User: A phenylalanine in a surface loop stands out at this site on an S1 motif domain-containing protein from Gammaproteobacteria.

Target: MTERRAEDASRDLVAAYKCRFMADHVGEEFEGMVSGVTAFGLFITLDQGLVDGLIHVSSLKNDYYHYDPVMQRLTAEHSQERFALGDRMMVKVVRVDVQDRKIDFELVCRV

Starting minibinder: GSNLSREERFELAIARFRSYLREFLELIGIDDDDEIDAIIDNRIDAAEDDRDGFMEFYERYYEQ

A model of the two together, with the target as the first chain:
Amino acid sequence: MTERRAEDASRDLVAAYKCRFMADHVGEEFEGMVSGVTAFGLFITLDQGLVDGLIHVSSLKNDYYHYDPVMQRLTAEHSQERFALGDRMMVKVVRVDVQDRKIDFELVCRV
Amino acid sequence: GSNLSREERFELAIARFRSYLREFLELIGIDDDDEIDAIIDNRIDAAEDDRDGFMEFYERYYEQ
């Protein structure tokens, strides 16, 4: 195994442990920061790099969201609420898929 | 070769995303199948309108 593959395997093990930890915390709320913005949702990194997860755009307030890839921003058409890289928020853990190492959040509130 | 074509990869990603999003919507309390279908169809339309953007999202969420 190359050094790169050994590093990838170690990172995968850490991600799996973090995800397994979060599986015991479904329904709980955590503070984090927007670390990615897409037309399909917001990637959130919880404080201290605990885990990364996704707020699906479909779970945001009932509105039409416009994605600006240059500004890395989602903007609600009617409410004009904006979500951008670096925004801080409280999120609730909705689903943890340990096998695929995916975590889904819902937005609780802005911080 | 044995690897899927770009079109085939997109179609598989769409199928996986559709299934995963349906489960998510049910978990957050949406129980009307017609409403769920409409939401999913809207998101798939967005993916068709920007396939490269969708695949970047998909790879970060499902393959990372």

What is the evidence?

Advisor: All structures and outcomes here are computed from modelled interfaces, not measured. That phenylalanine is target F40, beside strands carrying F43, L54, H56, R95 and K102. Each mutant is made from the running best, initially the starting minibinder.

User: Binder F57 rests against target T38, F40, F43 and L54, and binder Y62 against K102. How does F57L/Y62H bind compared with the running best?

Advisor: Far more weakly, by prediction, with no reliable pose. Leucine may underfill the hydrophobic patch, though either mutation could be responsible.

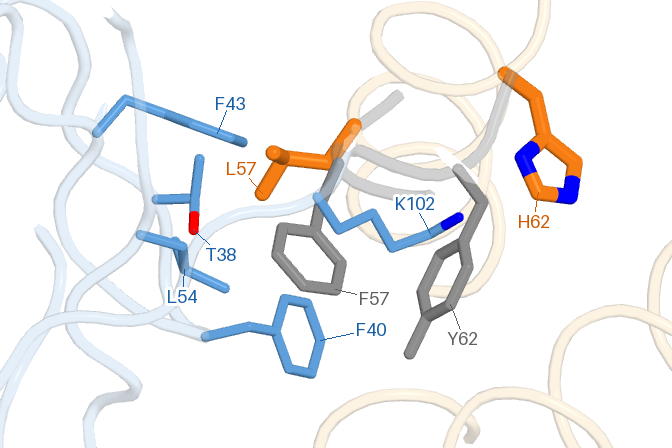
F57L/Y62H beside target T38, F40, F43, L54 and K102, with old side chains gray, new ones orange and the target blue. The close-ups each come from a single predicted structure, whose polar contacts are dashed; some don't hold up in repeat predictions, and the text doesn't count them.

User: E23A/Y62H alters the salt bridge to target R95 and the packing against K102. Would binding stay the same?

Advisor: No, it is predicted to fall sharply, and the pose is uncertain. Alanine cannot pair with arginine, but Y62H, common to both mutants, is also suspect.

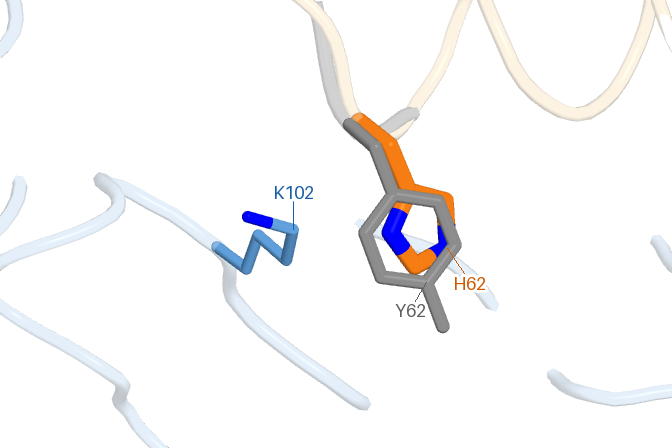
Y62H beside target K102.

User: Binder R16 forms a salt bridge with target D100 near the like-charged K102, and binder A46 contacts F40. Is R16K/A46Q a gain, loss or neutral?

Advisor: A predicted loss. Q46 still meets F40, but K16 has no lasting contact, and binder R43 loses its hydrogen bond to the target A39 backbone. Lysine's shorter reach may contribute.

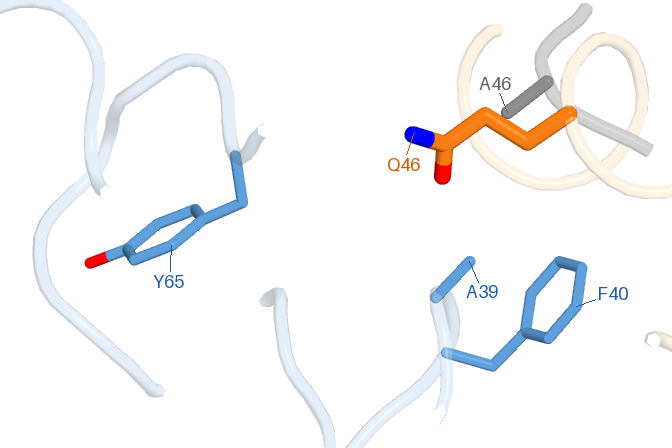
A46Q beside target A39, F40 and Y65.

User: Binder L21 lies against target H56, and binder F54 against F40. Where does L21Y/F54L land?

Advisor: Far below the running best in the predictions, without a dependable pose. Tyrosine might crowd H56, or leucine might cover F40 poorly.

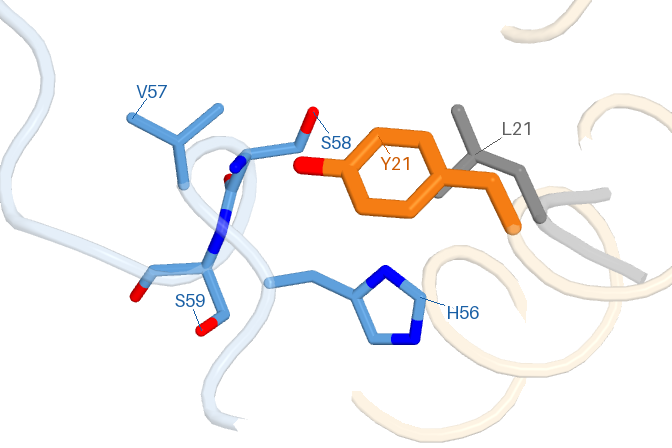
L21Y beside target H56, V57, S58 and S59.

User: Binder I28 contacts target S59 and E106, while binder I39 grazes S58. How does I28F/I39V bind?

Advisor: Modelled binding is much weaker, and placement is uncertain. The ring may be too bulky, or valine may loosen the binder's core.

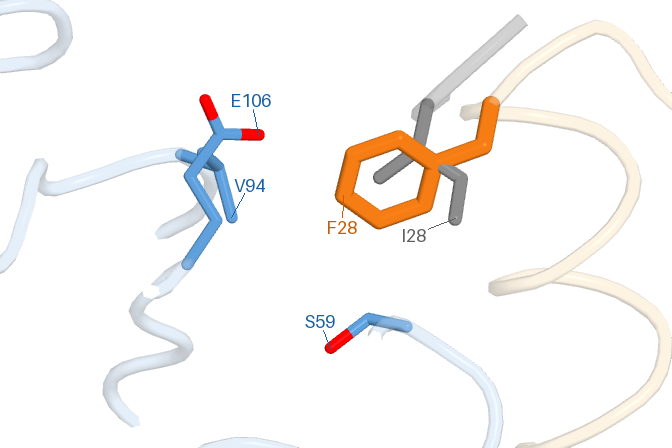
I28F beside target S59, V94 and E106.

User: Binder G53 brushes target F40, while binder R60 contacts F43 and hydrogen-bonds to the S35 backbone. Would G53F/R60W leave binding unchanged?

Advisor: No, a steep drop is expected, with no trustworthy pose. Both mutations add large rings, possibly more than this face accommodates.

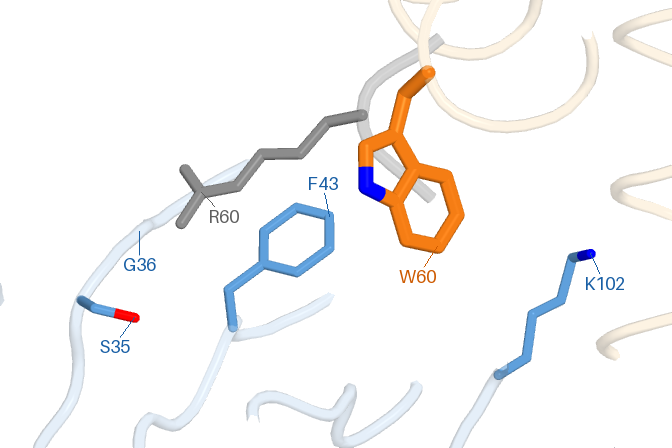
R60W beside target S35, G36, F43 and K102.

User: F54W/F57V changes both binder phenylalanines touching target F40. Gain, loss or neutral?

Advisor: A large predicted loss, with the pose unresolved. Valine is smaller and suits helices poorly, while tryptophan needs extra room, so either could spoil the fit.

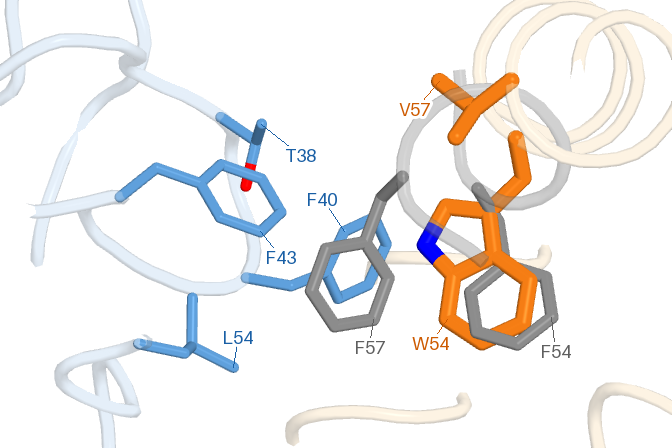
F54W/F57V beside target T38, F40, F43 and L54.

User: Binder Y20 leans on target R95 and K102, with a backbone hydrogen bond to R95, and binder A47 meets F40. Where does Y20D/A47L fall?

Advisor: Far below the running best, as computed, with no convincing pose. Aspartate might be repelled by target D97 and D104, or leucine might crowd F40.

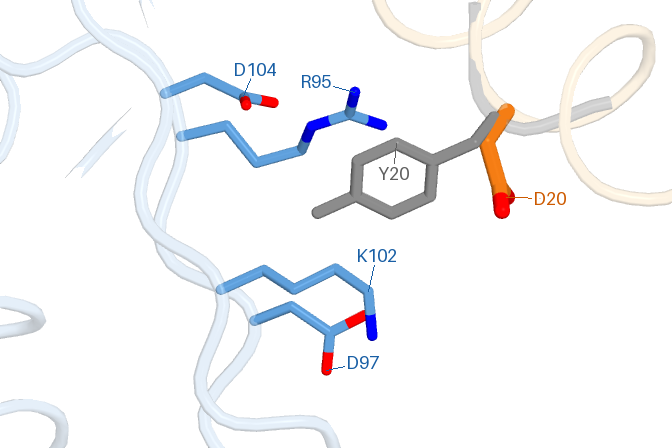
Y20D beside target R95, D97, K102 and D104.

User: Binder G1 and D41 make no lasting contact, and F17 skims target F40. How does G1S/F17Y/D41N compare?

Advisor: It is predicted to bind more tightly and becomes the running best. Y17 still only skims F40 and the others stay clear, so the contacts don't explain the gain.

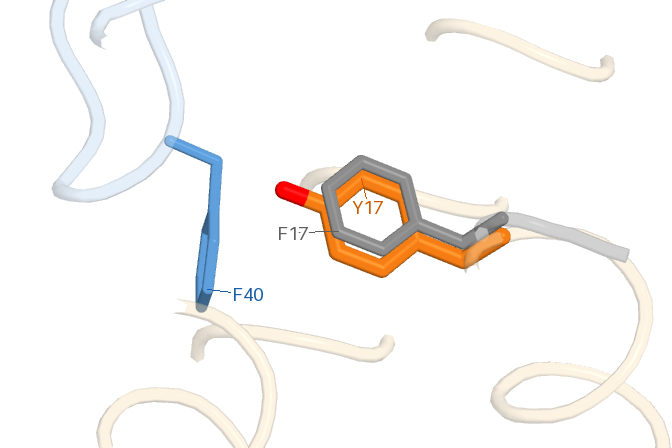
F17Y beside target F40.

User: Binder Y20 rests on target R95 and K102, A46 meets F40, and D49 has no stable partner. Would Y20S/A46V/D49E bind the same?

Advisor: No, predicted binding decreases. S20 hydrogen-bonds to R95 and K102, V46 stays on F40, and E49 finds no partner. Binder Y17 gains target H56, while binder R43 trades A39 and V57 for S58. No single cause stands out.

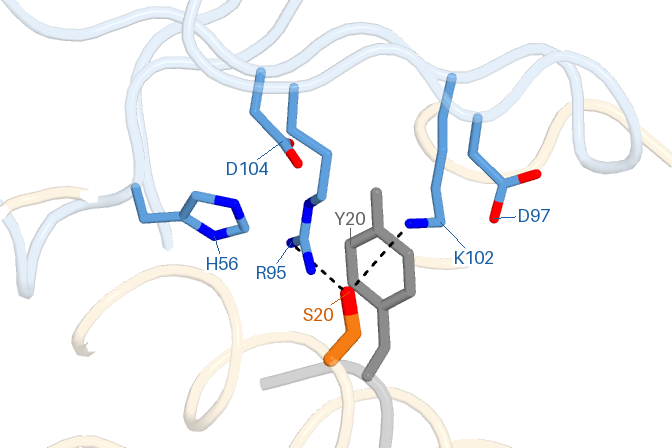
Y20S beside target H56, R95, D97, K102 and D104.

User: Binder L25 grazes target S58, and F57 covers the patch around F43. How would you label L25Y/F57W?

Advisor: A large computed loss, without a reliable pose. With smaller residues at binder position 57 also faring badly, phenylalanine may fit best, although none of those mutations comes alone.

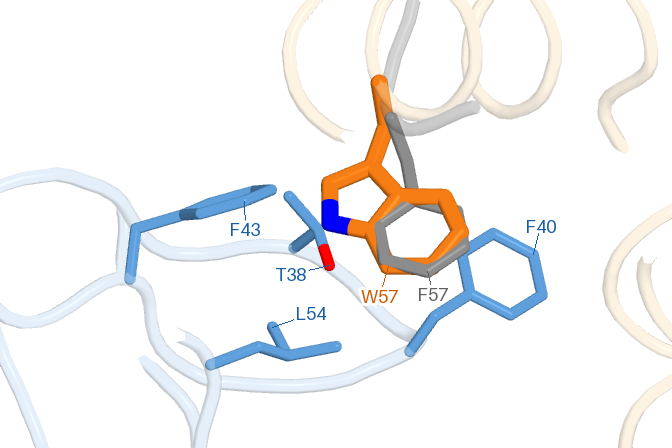
F57W beside target T38, F40, F43 and L54.

User: Binder F24 sits against target H56, S59 and D104, and binder R60 against F43. Where does F24K/R60Q rank?

Advisor: Far below the running best, by prediction, and in a different pose. K24 contacts target Q72 and hydrogen-bonds to the V70 backbone, while Q60 has no steady partner. Losing the ring's packing may help dislodge the binder.

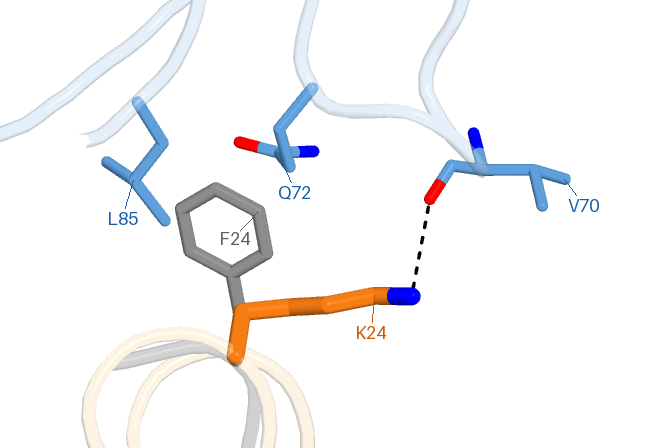
F24K beside target V70, Q72 and L85.

User: Binder R43 contacts target V57 and hydrogen-bonds to the A39 backbone, while Y20 rests on R95 and K102. How does Y20S/R43Q bind?

Advisor: More tightly, in the model, making it the running best. S20 hydrogen-bonds to R95 and K102, Q43 only brushes A39, F40 and V57, and binder R16 no longer sits near K102. Less repulsion may help, but that relief and Y20S also occur in a weaker mutant, so context seems to matter.

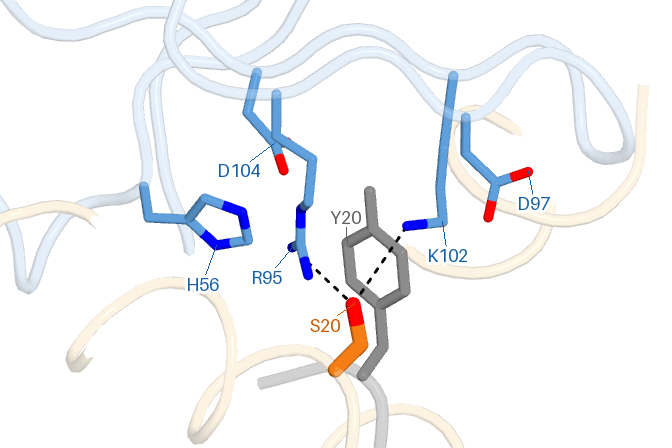
Y20S beside target H56, R95, D97, K102 and D104.

User: Binder S2 makes no lasting contact, and A46 meets target F40. Would S2P/A46V keep binding as it is?

Advisor: No, predicted binding increases, and both mutations carry forward. P2 stays clear, while V46 may cover F40 more fully. A46V also appears in a weaker mutant, so its share is uncertain.

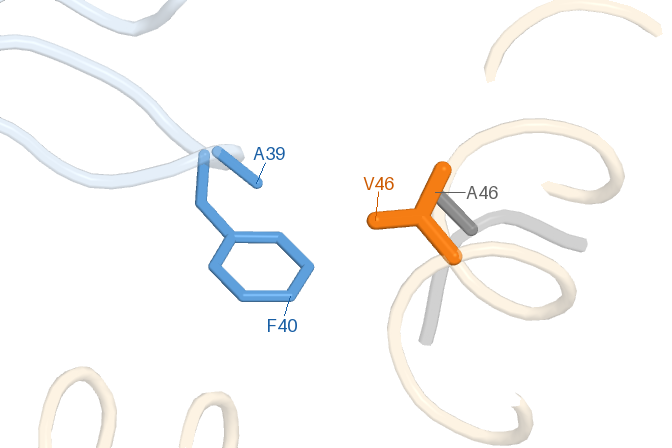
A46V beside target A39 and F40.

User: Binder R60 now contacts target F43, hydrogen-bonds to S35 and pairs with D52, while L25 grazes S58. Is L25I/R60D a gain, loss or neutral?

Advisor: A large predicted loss. The pose shifts, neither new residue holds a contact, and binder Y61 leaves target H56. Reversing the charge near D52 is a plausible cause.

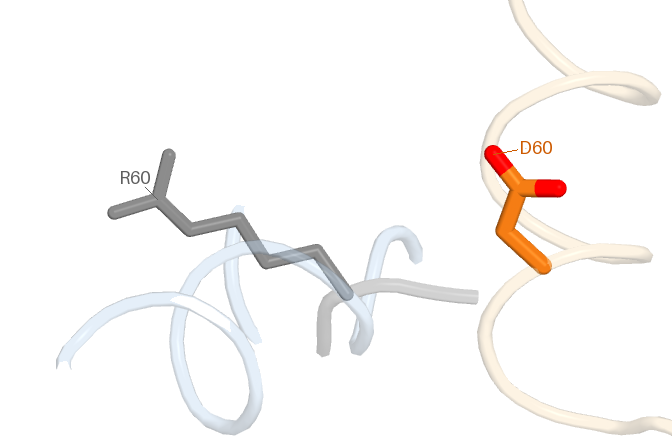
R60D, with no target residue close enough to draw.

User: Binder S20 hydrogen-bonds to target R95 and K102, F24 touches H56, S59, V94 and D104, and F57 covers the F43 patch. Where does S20Y/F24D/F57I land?

Advisor: Far below the running best in the predictions, with no settled pose. Two packing rings go at once, and an aspartate near target D104 probably adds repulsion.

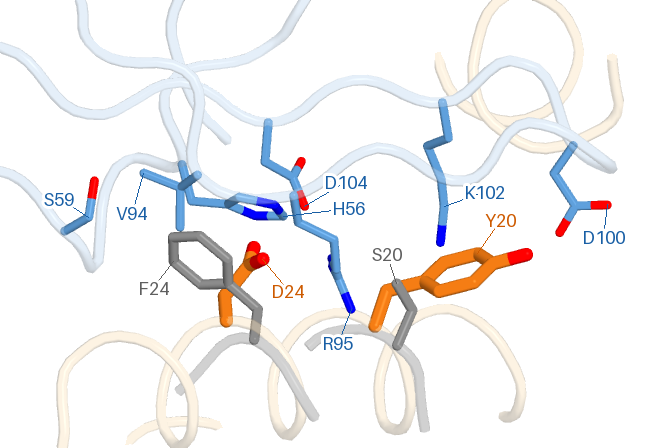
S20Y/F24D beside target H56, S59, V94, R95, D100, K102 and D104.

User: Binder F54 meets target F40, and R60 engages S35, F43 and D52. How does F54W/R60M bind?

Advisor: Much more weakly, as modelled, and its placement is unclear. Methionine cannot form the salt bridge, and tryptophan may again be too large.

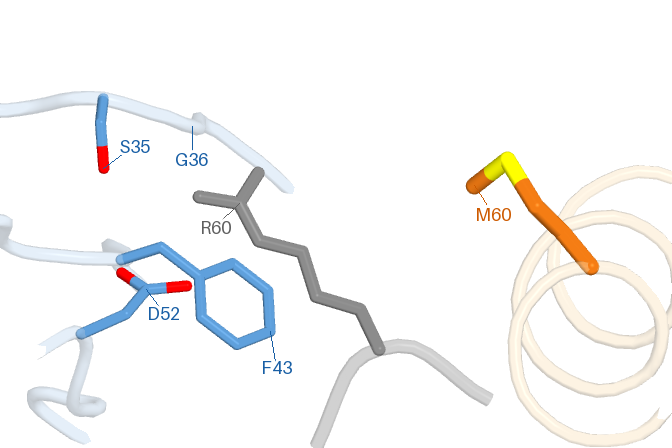
R60M beside target S35, G36, F43 and D52.

User: Binder L21 lies against target H56, and E23 pairs with R95. Would L21P/E23A leave binding unchanged?

Advisor: No, it is expected to drop steeply. P21 loses contact, A23 only grazes R95, and the binder's S20 and R60 lose their bonds to R95 and D52 respectively. Proline probably distorts the first helix, compounding the missing charge.

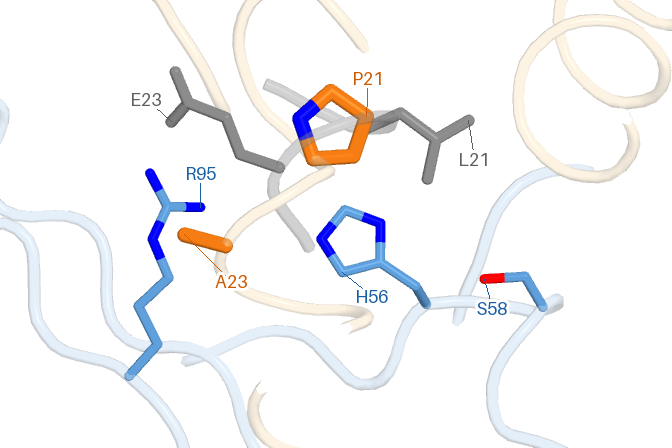
L21P/E23A beside target H56, S58 and R95.

User: Binder Q43 brushes target A39, F40 and V57. Binder Y61 contacts F43, L54, H56 and K102, hydrogen-bonding to H56 and D104. What label does Q43A/Y61R get?

Advisor: A predicted loss. A43 only grazes F40. R61 pairs with target D104 and hydrogen-bonds to the I103 backbone, but leaves H56 and approaches the like-charged R95. Binder I28 picks up E106, while R60 loses S35 and D52. The new salt bridge apparently cannot offset these costs.

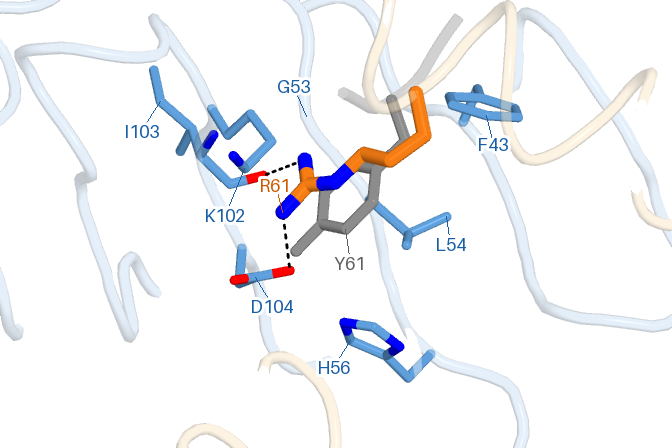
Y61R beside target F43, G53, L54, H56, K102, I103 and D104.

User: Which design is best overall?

Advisor: The one carrying G1S/S2P/F17Y/Y20S/D41N/R43Q/A46V, predicted to bind far better than the start, with a confidently modelled interface.

Final sequence: SPNLSREERFELAIARYRSSLREFLELIGIDDDDEIDAIINNQIDVAEDDRDGFMEFYERYYEQ

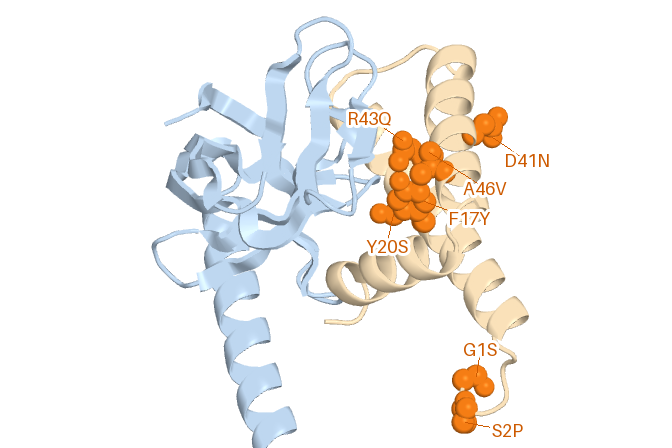
The final complex, target pale blue and binder pale orange, with changed side chains as orange spheres.

User: What does this target want from a binder?

Advisor: The predictions favor hydrophobic cover for target F40, F43 and L54, supplied by binder F54 and F57 with the smaller V46 and A47 alongside. They favor binder L21 and F24 against target H56, and a tyrosine at 61 that both packs and hydrogen-bonds.

Around that core, they favor complementary charges: binder R16 for target D100, E23 for R95 and R60 for D52. The best design also offers a small hydroxyl, S20, to R95 and K102.

They disfavor resizing the central rings, placing charges at binder position 24, removing the arginine at 60 and putting proline within the first helix. Since every mutant combines mutations, each of these preferences remains an inference.